# Designing a nanobody against a discoidin domain-containing protein

An aspartate lies on an accessible strand of our target, offering a partner both a charged side chain and a backbone to pair with. The target is a discoidin domain-containing protein from Akkermansia muciniphila, possibly a single domain of it, and the binder is a nanobody of 115 residues.

Target sequence: MFRIGNPDTYWHTSYTNGLPGFPHSIAVDMGTRMKFTGFIYTPRMDKDKGLISQYTFSVSDDGRNWREVKKGQFSYHYIRKDPAVQRIDFGRPVEARYFKLDARSPVRGGEQSATVAELNIITQ

Starting nanobody: QVQLQESGGGLVQPGGSLRLSCAASGSTEPMDYMGWYRQPPGKQREWVATIYKDGNPKYADSVKGRFAISRDNAKNTVYLQMNDLKPEDTAVYYCNAFLGNFISWGQGTQVTVSS

Predicted complex (target, then binder):
């Protein structure tokens, strides 16, 4: 299942609950089991805000019990660190109904929120 | 955990109307937002409309003036009224919803616009 984003729909993991910053997470129920080989993280592209640096991507069949598939750090321009679409390939297929992106750290120190415009899986 | 079930799809002639429904179960809280996407034959899923908890709707340009999204927060249900349907509106229509940093998708309902 590809999820195509709407430029007016951003997820913010925000301060409004009175919690401190990172880590944050967002989970997706794809509605059915899907076989996929990677994911695409699209940050907020209209502002340099809430860019994720370190991440963990996990999957589940019940939305409760998670297994880690990939852990790493997203890659941005080393000086400007402009928003950029981030493709991560697992190197192997996985099959699951749910996935979760854990945002472990921000690109910019001191940021309290993570922003996500789109999360997509790669089914090819 | 929130579960979504779409209904109301079917076969309709050009110029006709259909109303889609999508009920969210597994939560007593209203969804922060709910929306509709569609996947035409041989194409990627595309956004159609979104409605926020406060009732504020947004639409894709291709459906403005023909489609109306609404919600009933007490039933945790979103509706899509589709008027003046065209063959290019033929697609599987998917509902989604967001609450508590969790996005849920439904299984889809087929809409076919054909003579």
């Amino acid at each position: 299942m590809f999820r195509i984003g709407n430029p007016d729909t951003y997820w913010h993991t925000s301060y409004t609950n009175g919690l401190p910053g990172f880590p944050h997470s967002i989970a997706v129920d794809m509605g059915t089991r899907m076989k996929f080989t990677g994911f695409i993280y699209t940050p907020r592209m209209d502002k340099d805000k809430g860019l994720i640096s370190q991440y963990t991507f996990s999957v589940s069949d019940d939305g409760r019990n998670w297994r880690e598939v990939k852990k790493g750090q997203f890659s941005y321009h080393y000086i400007r660190k402009d928003p950029a679409v981030q493709r991560i390939d697992f190197g192997r297929p996985v099959e699951a109904r749910y996935f979760k992106l854990d945002a472990r750290s921000p690109v910019r120190g001191g940021e309290q929120s993570a922003t996500v415009a789109e999360l997509n899986i790669i089914t090819q | 955990q929130v579960q979504l079930q779409e209904s109301g799809g079917g076969l309709v002639q050009p110029g006709g109307s259909l109303r889609l429904s999508c009920a969210a179960s597994g939560s007593t809280e209203p969804m922060d937002y709910m929306g509709w996407y569609r996947q035409p034959p041989g194409k990627q899923r595309e956004w159609v409309a979104t409605i926020y908890k406060d009732g504020n709707p947004k639409y894709a340009d291709s459906v403005k003036g023909r489609f109306a999204i609404s919600r009933d927060n007490a039933k945790n249900t979103v509706y899509l009224q589709m008027n003046d349907l065209k063959p290019e509106d033929t697609a599987v229509y998917y509902c989604n919803a967001f609450l508590g940093n969790f996005i849920s998708w439904g299984q889809g309902t087929q809409v076919t616009v054909s003579s």

Numbering runs sequentially along each chain, with no antibody scheme, which makes that aspartate Asp29. The nanobody lays its CDR3 loop alongside it: binder Asn101, Ile103 and the framework residue Trp105 pair backbone to backbone with the target strand at Ala27 and Asp29, while binder Phe102 rests on target Ala27, Asp29 and Tyr98.

Every structure and outcome here is computed, and none comes from a laboratory measurement. Each candidate makes one or more swaps in the binder and is compared with the parent, the best design so far.

## Tyrosine 33 to threonine and tyrosine 52 to arginine

What happens when CDR1 tyrosine 33 goes to threonine and CDR2 tyrosine 52 to arginine?

Result: Predicted binding is improved. Position 33 has no stable contact with the target before or after. Binder Tyr52 hydrogen-bonds to the backbone of target Asp8, and arginine gives that up without finding a lasting partner. Elsewhere, binder Asn101 gains a hydrogen bond to the backbone of target Ser25. The benefit may be indirect, and neither swap can claim it alone. Both are carried forward.

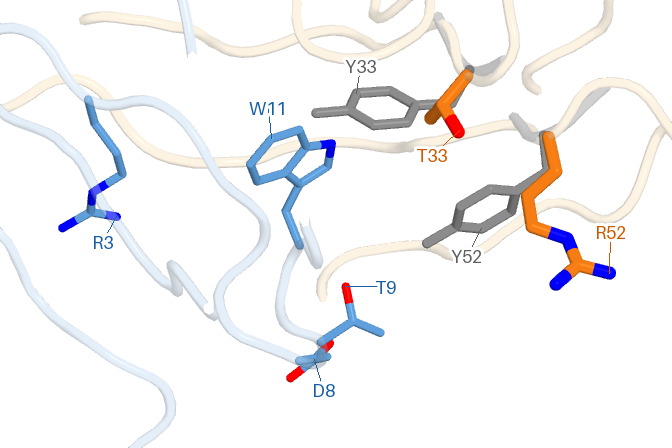
Tyrosine 33 to threonine and tyrosine 52 to arginine, with old side chains gray, new ones orange, and target Arg3, Asp8, Thr9 and Trp11 blue. The close-ups each come from a single predicted structure, whose polar contacts are dashed; the text goes by what most predictions agree on, which may be fewer bonds.

## Asparagine 101 to valine

Within CDR3, how does a swap of asparagine 101 to valine fare?

Result: It brings a large predicted loss. In the parent, Asn101 lies against target Trp11 and Ser25, hydrogen-bonds to the Ser25 backbone and pairs its own backbone with target Ala27. With valine, the nanobody cannot be placed reliably, so there are no new contacts to read. A branched, nonpolar side chain may be a poor match beside this polar stretch of backbone. The parent stays.

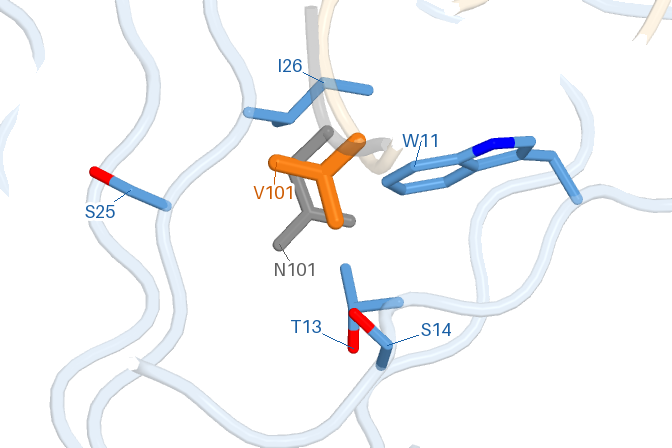
Asparagine 101 to valine, laid onto the parent's pose beside target Trp11, Thr13, Ser14, Ser25 and Ile26.

## Asparagine 101 to tyrosine

What about asparagine 101 to tyrosine, which offers a ring and a hydroxyl?

Result: Predicted affinity decreases sharply. No trustworthy arrangement emerges to replace the parent's contacts with target Trp11, Ser25 and Ala27. Tyrosine can donate a hydrogen bond, but much farther from the main chain than asparagine does. Together with valine, it suggests a need for something compact and polar, and Asn101 is kept.

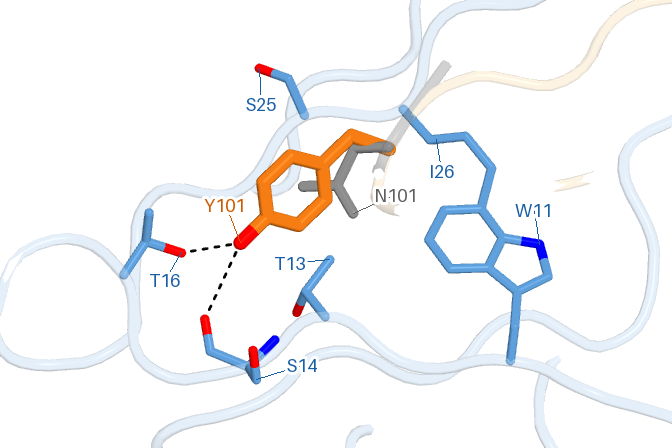
Asparagine 101 to tyrosine, among target residues including Trp11, Thr16, Ser25 and Ile26.

## Glycine 100 to alanine and serine 104 to threonine

Glycine 100 to alanine and serine 104 to threonine each add a methyl group to CDR3. Does it matter?

Result: Predicted binding is essentially unchanged. Binder Thr104 settles against target Asp29, which serine only grazes, while Ala100 loses glycine's faint touch on target Trp11. The hydrogen bond from binder Asn101 to target Ser25 also disappears. These changes may offset one another or may each be minor. Neither swap is kept.

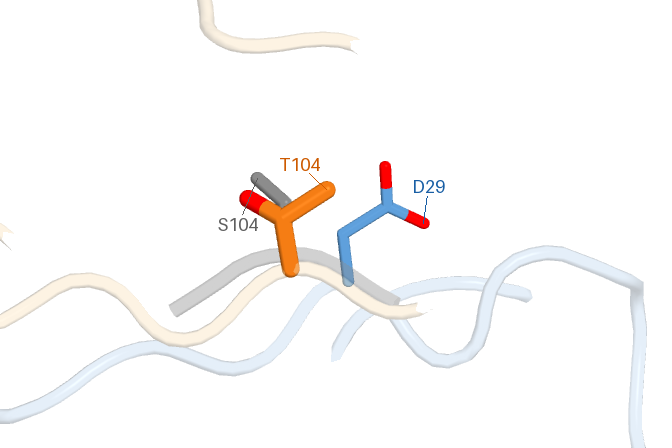
Serine 104 to threonine, beside target Asp29.

## Threonine 50 to glutamate and asparagine 101 to aspartate

How does the interface respond to a pair of acids, threonine 50 to glutamate and asparagine 101 to aspartate?

Result: The pair is predicted to be severely damaging, and no dependable complex forms in the model. Binder Thr50, in CDR2, has no regular contact to lose, whereas Asn101 holds target Ser25 and Ala27. Aspartate has nearly asparagine's shape but replaces the amide donor with a negative charge, which would suit a backbone carbonyl poorly. That is plausible, though Glu50 may share the blame. The parent stands.

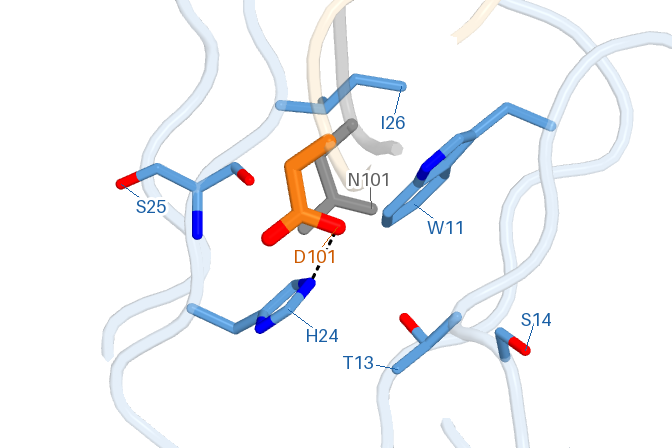
Asparagine 101 to aspartate, with target residues including Trp11, His24, Ser25 and Ile26.

## Glycine 100 to alanine

What does glycine 100 to alanine do by itself?

Result: The swap is predicted to be tolerated, with no real gain, so glycine stays. Alanine makes no persistent contact, while binder Tyr37 now meets target Gly5 and binder Ile103 meets target Trp11. Binder Asn101 again loses its bond to target Ser25 at no net cost, so that bond alone probably does not explain the sensitivity of position 101.

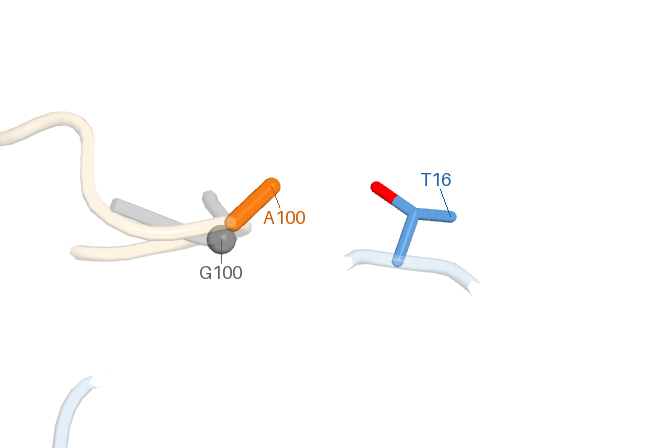
Glycine 100 to alanine, shown with target Thr16.

## Phenylalanine 98 to lysine and serine 104 to arginine

Suppose CDR3 takes on positive charge, through phenylalanine 98 to lysine and serine 104 to arginine. Which way does the prediction move?

Result: Predicted affinity increases. Binder Arg104 lies against target Asp29, where serine scarcely reaches. Lys98 gives up phenylalanine's contact with target Trp11, and binder Ile103 loses contact with target Ile4. A long, positive side chain could suit the aspartate, but no salt bridge is seen and the swaps are not tested separately. Both enter the new parent.

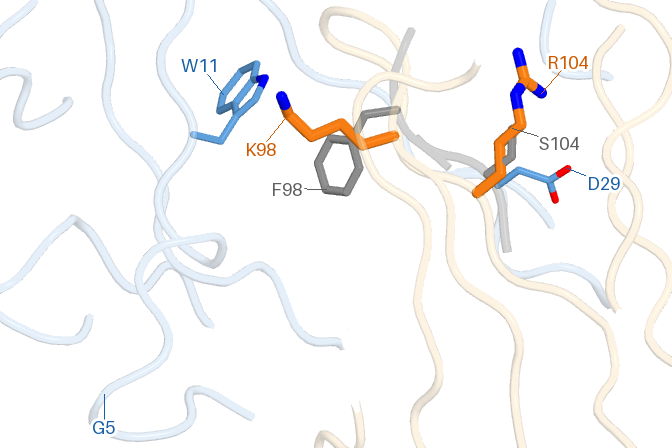
Phenylalanine 98 to lysine and serine 104 to arginine, with target Gly5, Trp11 and Asp29.

## Lysine 58 to arginine

In CDR2, lysine 58 to arginine keeps the charge and changes its shape. What follows?

Result: There is no clear predicted gain or loss. Neither side chain holds on to the target, which may be why the choice matters little. The nanobody does shift, bringing its Gln44 against target Arg3, but the candidate does not replace the parent.

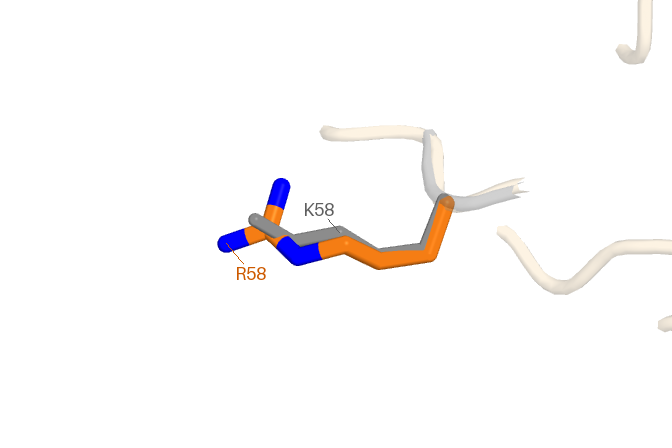
Lysine 58 to arginine, with the parent laid onto the new pose and no target residue near enough to draw.

## Phenylalanine 102 to tryptophan

What comes of enlarging a CDR3 ring, phenylalanine 102 to tryptophan?

Result: This is a large predicted gain. In the parent, Phe102 covers target Ala27, Val28, Asp29 and Tyr98. Tryptophan keeps all of these and also reaches target Trp66, in a neighboring loop. The broader indole probably fills the surface between the strand and the target's aromatic side chains more completely. Because the swap comes alone, the credit is its own, and Trp102 is carried forward.

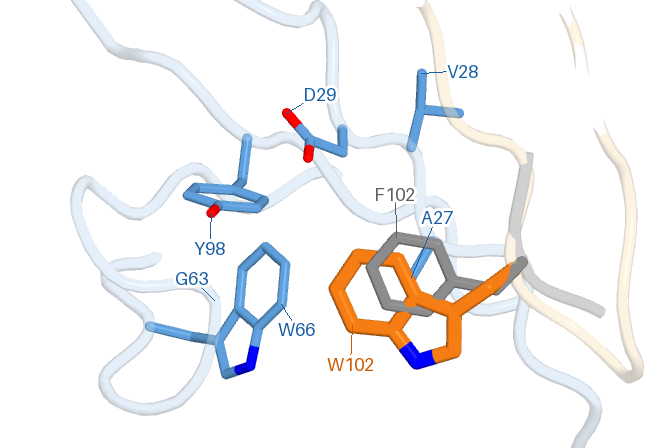
Phenylalanine 102 to tryptophan, with target Ala27, Val28, Asp29, Gly63, Trp66 and Tyr98.

## Lysine 58 to arginine and arginine 104 to asparagine

What if lysine 58 to arginine is combined with arginine 104 to asparagine?

Result: Predicted binding is reduced. Binder Arg58 now lies against target Asp8, forming a salt bridge and a hydrogen bond to its backbone. However, the shorter Asn104 only brushes target Asp29, and binder Trp102 comes away from target Val28 and Asp29. Since Arg58 alone is neutral in an earlier parent, the likelier cause is looser packing along the strand, which the salt bridge fails to repay. Both swaps are dropped.

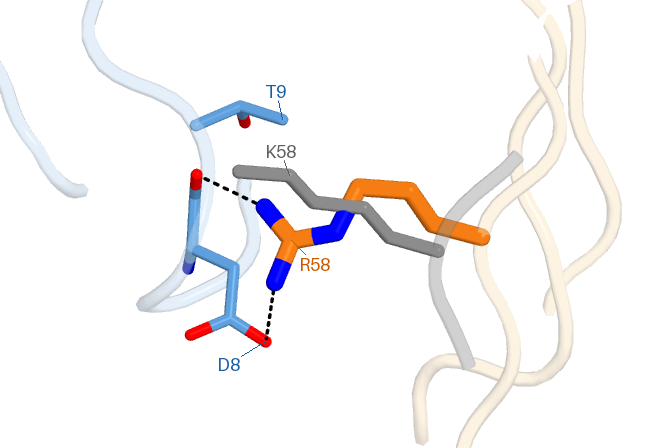
Lysine 58 to arginine, beside target Asp8 and Thr9.

## Glycine 100 to aspartate

How does CDR3 take a negative charge, with glycine 100 to aspartate?

Result: The swap is predicted to be harmless, though no improvement. Glycine has no settled contact in this parent, and aspartate merely skims target Tyr15 and Asn17. The position seems to lie at the rim of the interface, with room for a charge. The parent is retained.

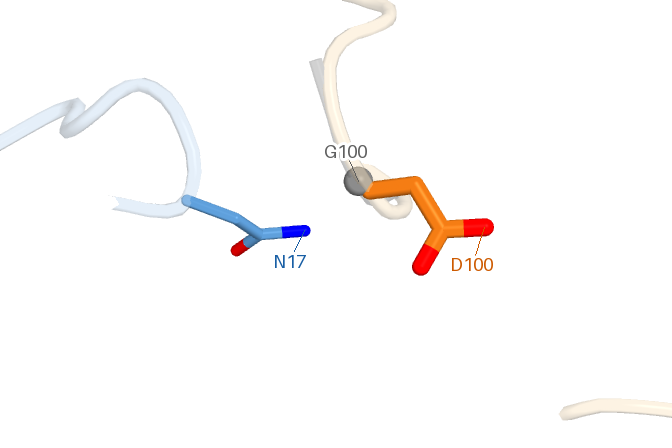
Glycine 100 to aspartate near target Asn17, with the parent laid onto the new pose.

## Glycine 100 to aspartate and asparagine 101 to aspartate

And when glycine 100 to aspartate comes with asparagine 101 to aspartate?

Result: Predicted binding is greatly reduced. The parent's Asn101 bonds to the backbone of target Ser25 and Ala27, but this candidate has no credible docked position. Asp100 alone is tolerated, which points to Asp101, although repulsion between the adjacent acids may contribute. Every replacement so far fits a preference for a small, neutral amide at 101. Neither swap survives.

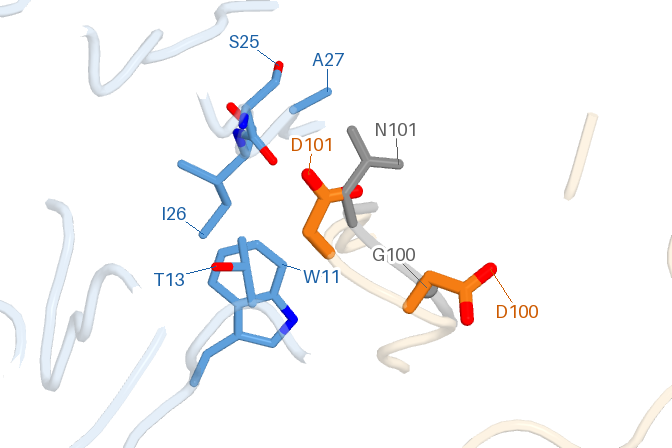
Glycine 100 to aspartate and asparagine 101 to aspartate, laid onto the parent's pose with target Trp11, Thr13, Ser25, Ile26 and Ala27.

## Asparagine 96 to aspartate and glycine 100 to threonine

What should we expect from asparagine 96 to aspartate with glycine 100 to threonine, both in CDR3?

Result: The combination is predicted to be very harmful. Position 96 has no firm target contact in either form, and Thr100 just grazes target Trp11. Yet the nanobody shifts, and its Trp102 loses target Asp29 and Trp66, even as its Ile103 gains target Val28. The swapped residues' own contacts do not explain this; perhaps the new charge or branching reshapes the loop. The parent remains.

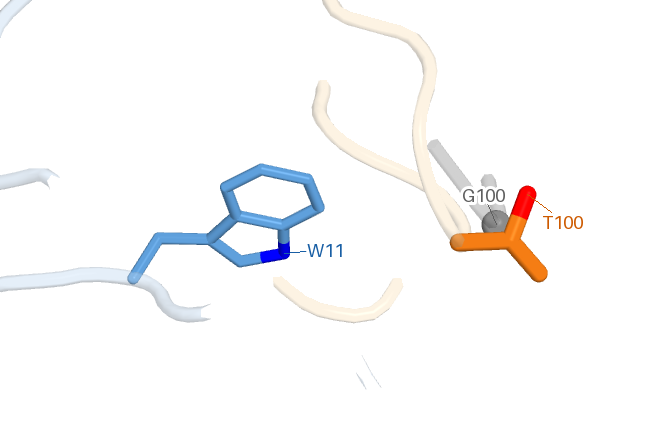
Glycine 100 to threonine, near target Trp11.

## Tryptophan 102 to isoleucine and arginine 104 to serine

Where do smaller side chains lead, with tryptophan 102 to isoleucine and arginine 104 to serine?

Result: Predicted affinity decreases steeply. Binder Ile102 hardly reaches target Ala27, where tryptophan spans the strand, Trp66 and Tyr98, and binder Ser104 keeps only a trace of contact with target Asp29. The nanobody moves, putting its Lys58 against target Asp8 and bonding its Gln107 to the backbone of target Gly31. Losing the indole probably matters most, though this pair cannot prove it. Both swaps are discarded.

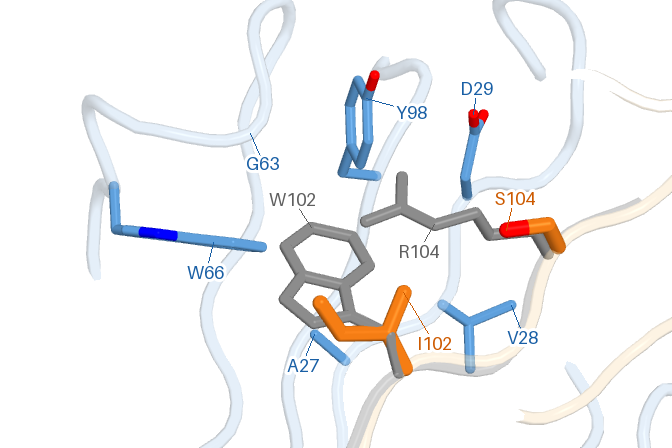
Tryptophan 102 to isoleucine and arginine 104 to serine, with target Ala27, Val28, Asp29, Gly63, Trp66 and Tyr98.

## Glycine 100 to arginine and arginine 104 to isoleucine

Glycine 100 to arginine with arginine 104 to isoleucine moves a positive charge along the loop. What is the effect?

Result: Predicted binding stays about level. Binder Arg100, like glycine, finds no lasting partner, and Ile104 rests on target Asp29 as arginine does. A hydrocarbon side chain may therefore be enough at 104, unless the relocated charge is compensating. The parent carries on.

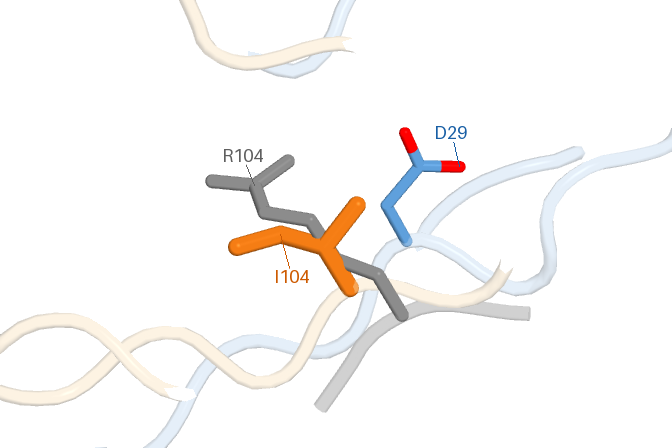
Arginine 104 to isoleucine in the paired swap, beside target Asp29.

## Arginine 104 to isoleucine

What, then, of arginine 104 to isoleucine alone?

Result: It is predicted to be tolerated, without advantage. Isoleucine maintains the contact with target Asp29, and binder Ile103 adds one with target Val28. Positive charge thus appears dispensable at 104, even beside an acid, and packing may be what the two side chains have in common. Arg104 stays.

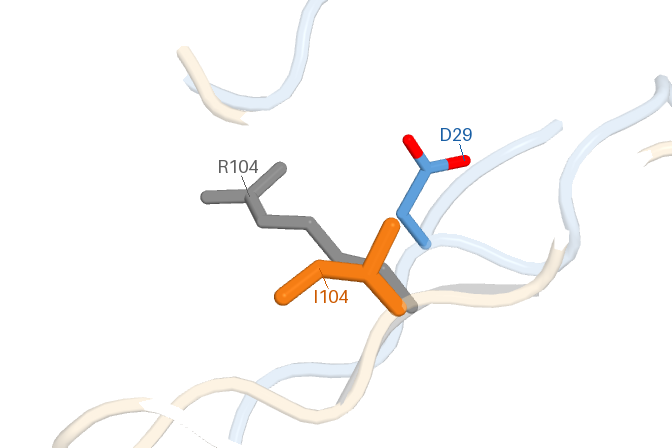
Arginine 104 to isoleucine as a single swap, beside target Asp29.

## Isoleucine 103 to lysine

One position earlier in CDR3, what does isoleucine 103 to lysine do?

Result: A large predicted loss follows. The parent's Ile103 sits against target Ile26 and pairs its backbone with target Ala27 and Asp29, while the lysine candidate cannot be positioned with any certainty. Isoleucine favors an extended strand and suits a nonpolar neighbor, whereas lysine would probably have to bury its charge. The swap is rejected.

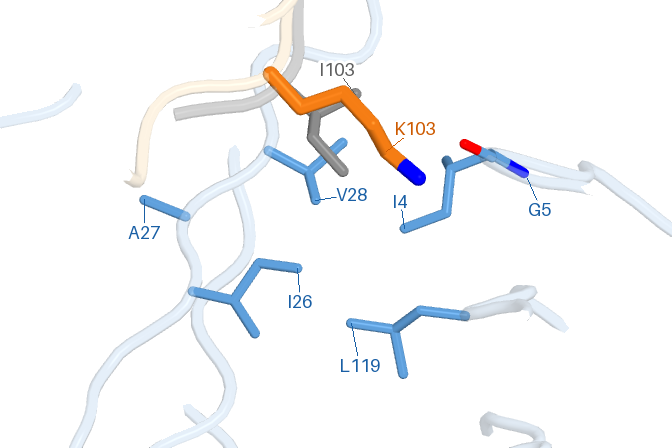
Isoleucine 103 to lysine, laid onto the parent's pose among target Ile4, Gly5, Ile26, Ala27, Val28 and Leu119.

## What does this target want from a binder?

The best design overall is the candidate that introduces phenylalanine 102 to tryptophan, and it also carries Thr33, Arg52, Lys98 and Arg104. Its predicted binding is greatly improved over the start, and its interface is modelled with confidence.

Final nanobody: QVQLQESGGGLVQPGGSLRLSCAASGSTEPMDTMGWYRQPPGKQREWVATIRKDGNPKYADSVKGRFAISRDNAKNTVYLQMNDLKPEDTAVYYCNAKLGNWIRWGQGTQVTVSS

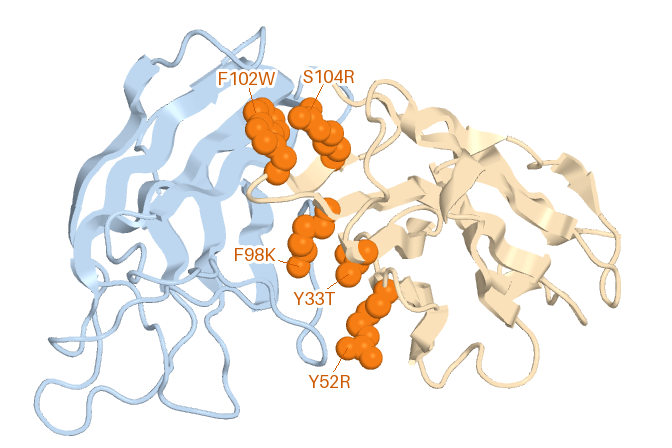
The final complex, with the target pale blue, the binder pale orange and side chains that differ from the start as orange spheres.

The predictions favor a binder that pairs its backbone with the target strand at Ala27 and Asp29, here through Asn101, Ile103 and Trp105. The framework adds support: binder Gln1 hydrogen-bonds to target Asp62 and Tyr98, binder Gln3 does so to target Arg97, and binder Trp105 leans on target Met30.

Among the binder's side chains, they favor a compact, neutral amide at 101, a broad aromatic at 102 that reaches target Trp66 and Tyr98, and a branched hydrophobic residue at 103 against target Ile26. At 104, arginine or isoleucine can supply the packing on target Asp29, and position 100 accepts several kinds of residue.

The predictions argue against replacing Asn101, shrinking Trp102, putting lysine at 103 or combining Asp96 with Thr100. They also give no reason to trade close CDR3 packing along the strand for new contacts at the edge of the interface.